# Substitutions in a minibinder against a DUF177 domain-containing protein

The surface covered by the binder was a patchwork of helices, loops and short stretches of strand, with both charged and nonpolar side chains. It belonged to a DUF177 domain-containing protein from a Bacteroidota bacterium, and the sequence used may represent one domain of that protein.

Target sequence: MDKLSKYSIPFAGLSVGNHHFNFSIEDAFFENFEFSEIQKANIVVNIEFQKQSAMFILLFEISGTVNIVCDRCLDNFDFPIQGNYKLIVKFGDNQFEETDEILIIPEKEHQVNISQYIYEYIHLCLPLQRIHPENEAGESECNPDVLEKLNKHKNLRNPEEPIDERWNALKNIKLN

Starting binder, 79 residues: SSEMAEAIYAYFMSILKTLVEKIQDRRRPRKAREEFFENFKRAARLSLELAADYFSPGFYVRFAIQAERLDRLARRAMQ

All structures and effects on binding were computed, not measured, and may be mistaken. Each mutant was made from, and compared with, the best design so far, called the parent.

## Phe59Leu

Phe59 lay in the binder's third helix. The starting design could not be placed reliably on the target, so this residue had no known partners. With leucine, predicted binding was essentially unchanged, and the parent was kept. Leu59 only grazed target Leu128, so exchanging these nonpolar side chains apparently provided no anchor.

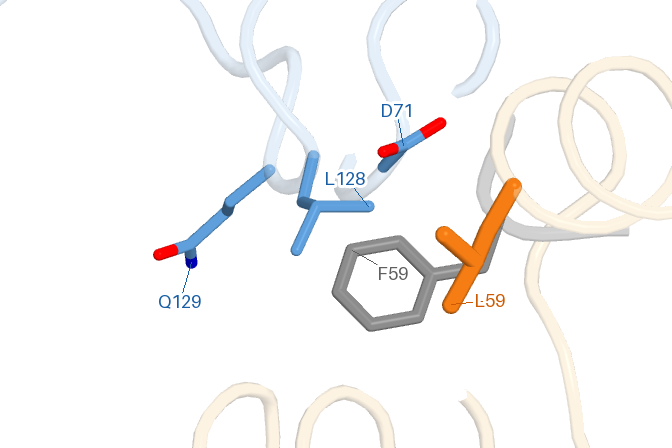
Phe59Leu near target Asp71, Leu128 and Gln129, with the old side chain gray, the new one orange and target residues blue. Only one of the repeated predictions is pictured each time, with dashes for its possible hydrogen bonds; some don't hold up in repeat predictions, and the text doesn't count them.

## Arg62Glu

Arg62, a turn further along the helix, likewise had no assignable contacts. Reversing its charge made little difference to predicted binding, and the parent stayed. The mutant's position was also uncertain, so the comparison revealed little about this site.

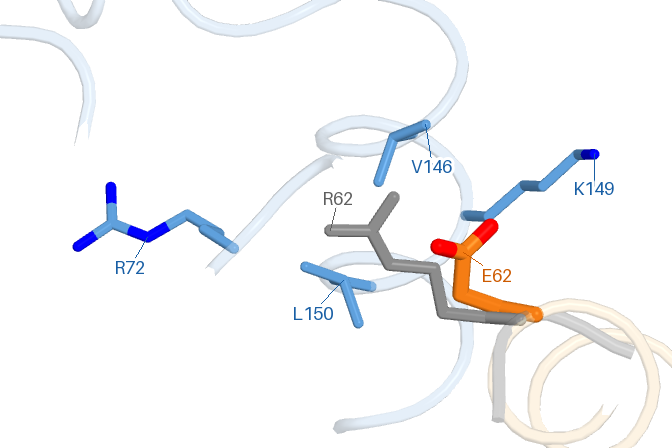
Arg62Glu, with the old binder laid onto the new pose, near target Arg72, Val146, Lys149 and Leu150.

## Leu73Arg

Leu73, toward the end of the third helix, was also without defined partners. The arginine mutant was predicted to bind far better and became the parent. The binder now had a defined position, with Arg73 resting on target Thr99 and forming a salt bridge with target Asp100. A long, positive side chain probably suited this acidic loop, where leucine could offer no charge pairing.

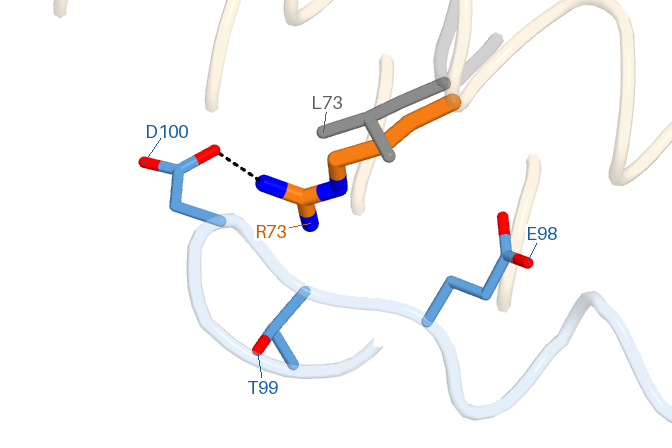
Leu73Arg beside target Glu98, Thr99 and Asp100.

## Arg73Phe

Phenylalanine replaced the arginine that touched target Thr99 and paired with Asp100. This was predicted to impair binding severely and was discarded. The ring lay against both target residues but could not form the salt bridge, the likely cause of the decline. Contacts shifted elsewhere too: binder Arg33 left target Phe96, and binder Arg62 came close to the like-charged target Arg130.

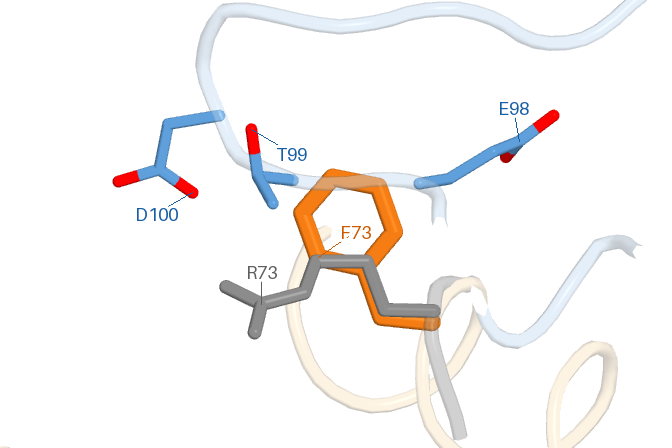
Arg73Phe beside target Glu98, Thr99 and Asp100.

## Arg62Glu

In the current parent, Arg62 lay against target Leu124 and Leu128 and hydrogen-bonded to the backbone of Leu126. The glutamate mutant was a far poorer predicted binder and was dropped. It could no longer be placed with confidence, perhaps because glutamate cannot donate a hydrogen bond to a backbone carbonyl and is costly to bury among leucines. The same substitution had presumably seemed harmless earlier because there was no settled interface to disrupt.

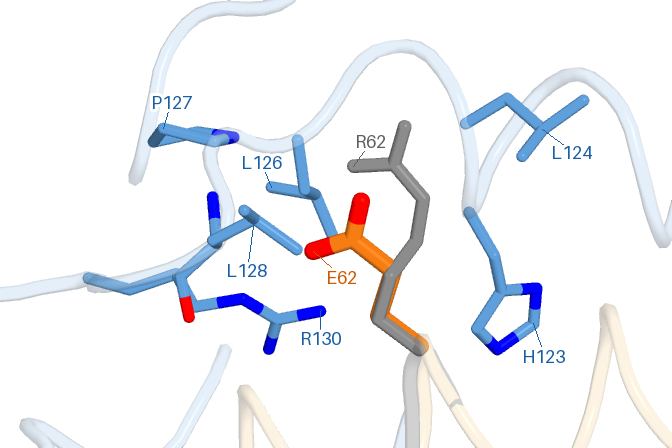
Arg62Glu, with the mutant laid onto the parent's pose, near target His123, Leu124, Leu126, Pro127, Leu128 and Arg130.

## Asn39Leu

Asn39, in the second helix, touched target Ile173 and hydrogen-bonded to the backbone of Lys174. The leucine mutant was expected to be a weaker binder and was not kept. Leu39 still met target Ile173 but lacked the amide needed for the backbone bond. A new contact between binder Thr18 and target Leu175 apparently did not compensate.

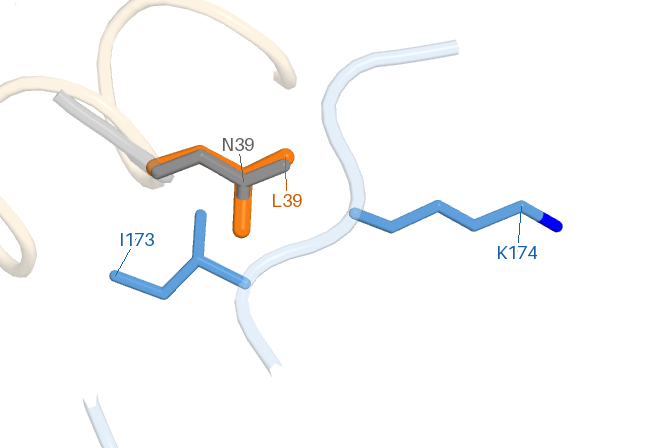
Asn39Leu beside target Ile173 and Lys174.

## Arg73Tyr

Arg73, the partner of target Thr99 and Asp100, was next changed to tyrosine. The mutant was predicted to bind much worse, leaving the parent in place. Tyr73 lay along target Glu98, Thr99 and Asp100 and hydrogen-bonded to the loop's backbone, but its salt bridge was gone, as was that between binder Arg72 and target Glu120. Neutral polar contacts seemed an inadequate replacement for charge.

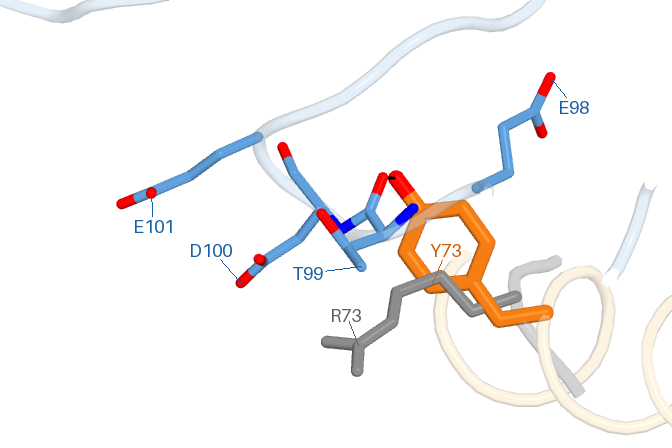
Arg73Tyr beside target Glu98, Thr99, Asp100 and Glu101.

## Arg76Lys

Arg76, near the binder's C terminus, rested on target Gln95, formed a salt bridge with Glu98 and hydrogen-bonded to the backbone of Ile104. Lysine was predicted to impair binding, so arginine was retained. Lys76 preserved the packing and the salt bridge but missed the backbone bond. Arginine's broad guanidinium group could probably serve both partners at once, whereas lysine's single amine could not.

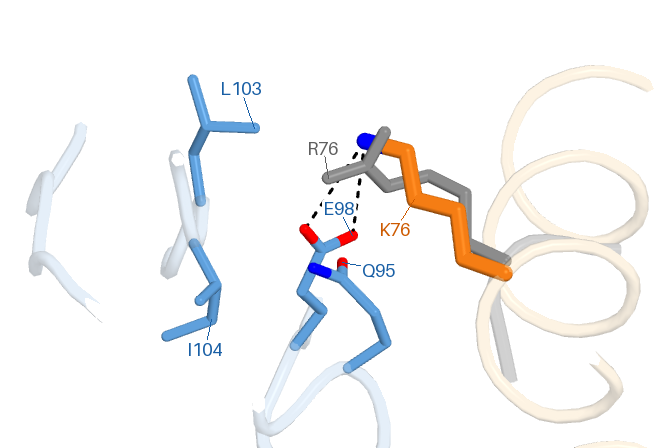
Arg76Lys among target Gln95, Glu98, Leu103 and Ile104.

## Lys22Asn

Lys22, in the first helix, only brushed Leu175 and Asn176 at the end of the target chain. The asparagine mutant was a better predicted binder and became the parent. Asn22 hydrogen-bonded to target Asn176 and the backbone of Leu175, while binder Ile15 and Phe36 gained contact with Leu175. The short amide may have held the target's tail where these nonpolar residues could close around it.

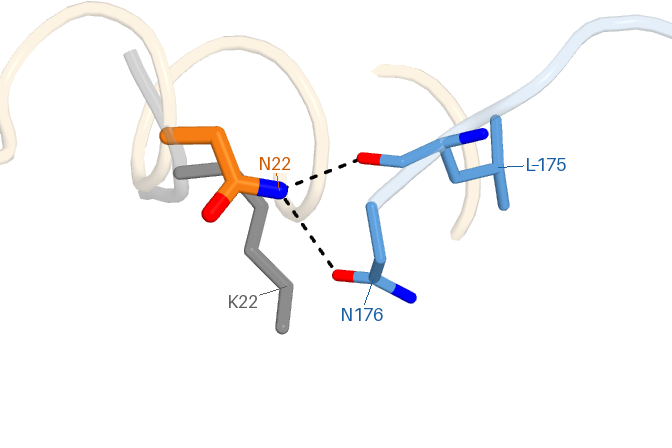
Lys22Asn beside target Leu175 and Asn176.

## Arg73Met

Methionine took the place of Arg73, which had engaged target Thr99 and Asp100. The mutant was expected to be a much weaker binder and was rejected. No dependable binding position remained. Methionine is long and flexible like arginine, so this result, together with those for leucine and the aromatic residues, pointed to positive charge as the important property.

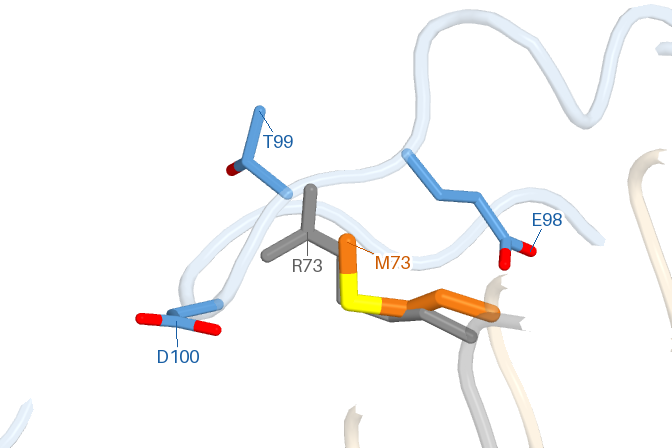
Arg73Met near target Glu98, Thr99 and Asp100.

## Phe59Tyr

Phe59 now rested against target Leu128. Adding a hydroxyl left predicted binding about the same, and the parent was retained. Tyr59 kept that contact, as might be expected of a similar ring. Some interactions elsewhere disappeared, including the hydrogen bond from binder Tyr54 to target Trp167, without evident cost.

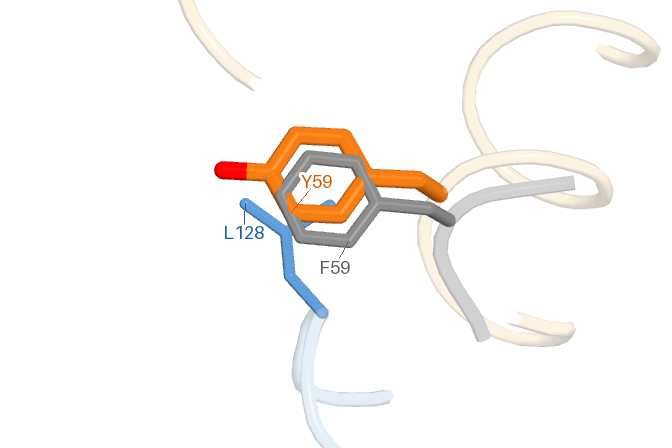
Phe59Tyr beside target Leu128.

## Glu21Ser/Phe59Tyr/Arg62His/Glu68Gln

Glu21, in the first helix, had no lasting target contact, and Phe59 touched target Leu128. Arg62 lay on target Leu124 and Leu128 and bonded to the backbone of Leu124 and Leu126. Glu68, in the third helix, hydrogen-bonded to target Gln116 but sat near the like-charged Glu120.

Together, the substitutions were predicted to improve binding, and all were carried forward. Ser21 remained out of contact, Tyr59 added a backbone-to-backbone hydrogen bond with target Leu128, and His62 kept the leucine packing without arginine's hydrogen bonds. Gln68 touched the target only lightly, while binder Ile65 gained contact with target Leu124. Relief of repulsion near target Glu120 may have helped, but no single substitution could be credited, and Phe59Tyr alone had been neutral.

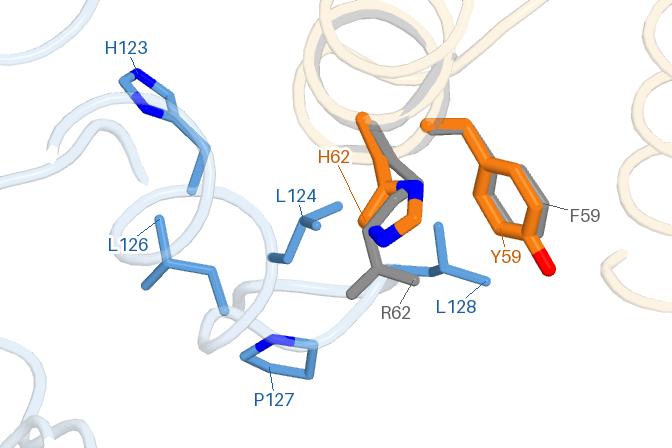
Arg62His and Phe59Tyr near target His123, Leu124, Leu126, Pro127 and Leu128.

## Val61Ile

Val61, in the third helix, touched target Glu37 and His123. The isoleucine mutant was predicted to bind about equally well and was not adopted. Ile61 kept only the contact with target Glu37, suggesting that the extra methylene found no useful space to fill.

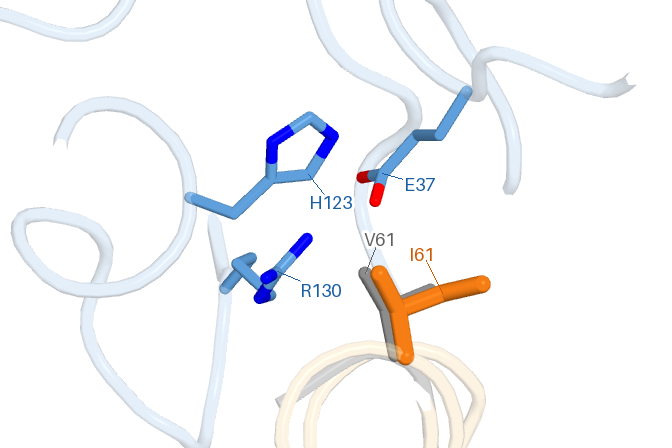
Val61Ile near target Glu37, His123 and Arg130.

## Ser56Gly

Ser56, in the loop before the third helix, lay against target Asp71. The glycine mutant was expected to be a stronger binder and became the parent. Gly56 made no persistent contact itself, but binder Tyr9 reached target Leu128, binder Thr18 reached target Leu175, and binder Glu49 paired with target Arg166. Local contacts did not explain the gain, though glycine's backbone freedom may have let the helices settle more favorably.

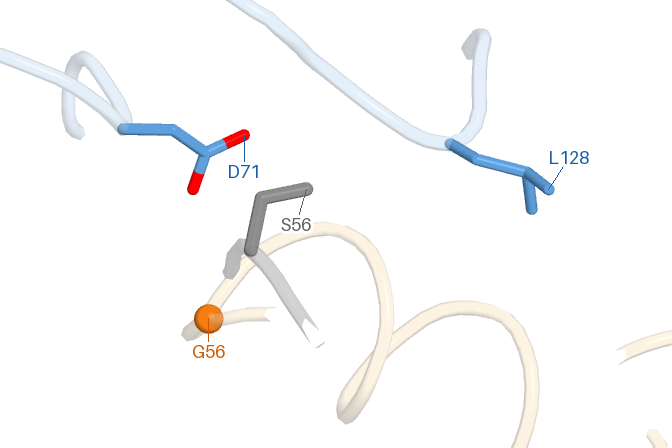
Ser56Gly near target Asp71 and Leu128.

## Phe36Ile/Asn39Gln/Arg42Lys/Tyr54Arg

These substitutions all fell in the second helix. Phe36 lay on target Leu175 and Asn176, Asn39 engaged target Ile173 and the Lys174 backbone, and Arg42 skimmed target Ile173. Tyr54 both touched and hydrogen-bonded to target Asp164 and Trp167.

The mutant was predicted to bind far worse and was set aside. Ile36 and Lys42 had no stable contacts, Gln39 barely reached the target, and binder Asn22 lost its bond to target Asn176. Arg54 formed salt bridges with target Glu161 and Asp164 but gave up Trp167. The new charge pairs probably could not offset the looser hold on the tail, although individual contributions could not be separated.

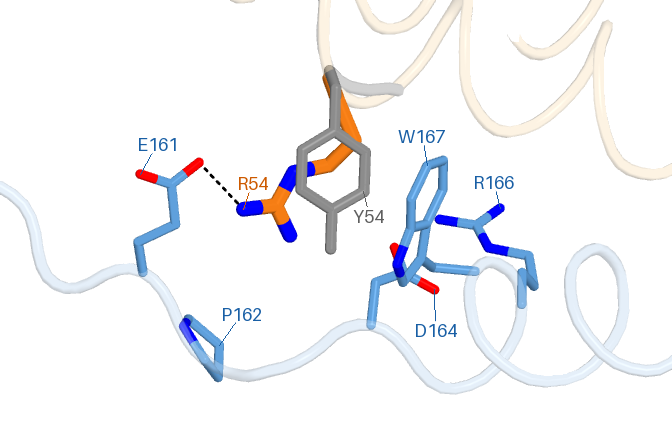
Tyr54Arg near target Glu161, Pro162, Asp164, Arg166 and Trp167.

## The final design

The best design was Glu21Ser/Lys22Asn/Ser56Gly/Phe59Tyr/Arg62His/Glu68Gln/Leu73Arg. It was predicted to bind far better than the starting design, with a confidently modelled interface.

Final sequence: SSEMAEAIYAYFMSILKTLVSNIQDRRRPRKAREEFFENFKRAARLSLELAADYFGPGYYVHFAIQAQRLDRRARRAMQ

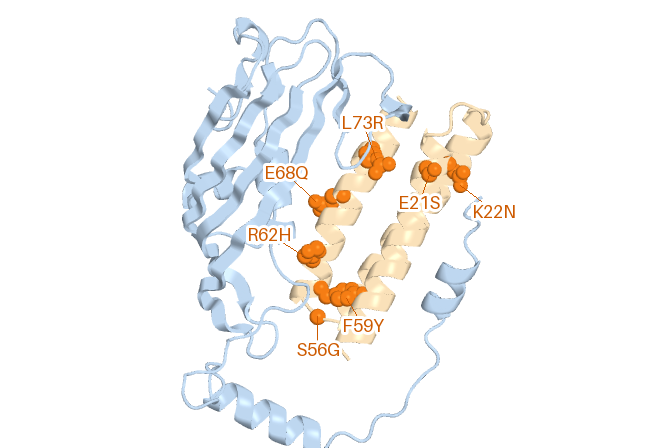
The final complex, with the target pale blue, the binder pale orange and side chains that differ from the start shown as orange spheres.

## What the target wants from a binder

The predictions favored positive charge facing the target's acidic residues. Binder Arg73 at target Asp100 was the clearest requirement, and arginine surpassed lysine at binder position 76, where it reached both target Glu98 and the Ile104 backbone. Binder Arg69 and Arg72 also paired with target Glu120, although neither was varied.

Around target Leu124 and Leu128, the favored design had an aromatic ring at binder position 59, histidine at 62 and neutral glutamine at nearby 68, with glycine at 56 in the preceding loop. Along the target's tail, the predictions favored asparagine at binder positions 22 and 39 for backbone hydrogen bonds. Binder Phe12, Ile15, Phe36, Leu46 and Tyr54 covered the stretch containing target Trp167, Leu170 and Leu175, though none was tested alone.

The predictions argued against uncharged residues at binder position 73, glutamate at 62, and substitutions at 39 or 76 that preserved packing but sacrificed a hydrogen bond to the target's backbone.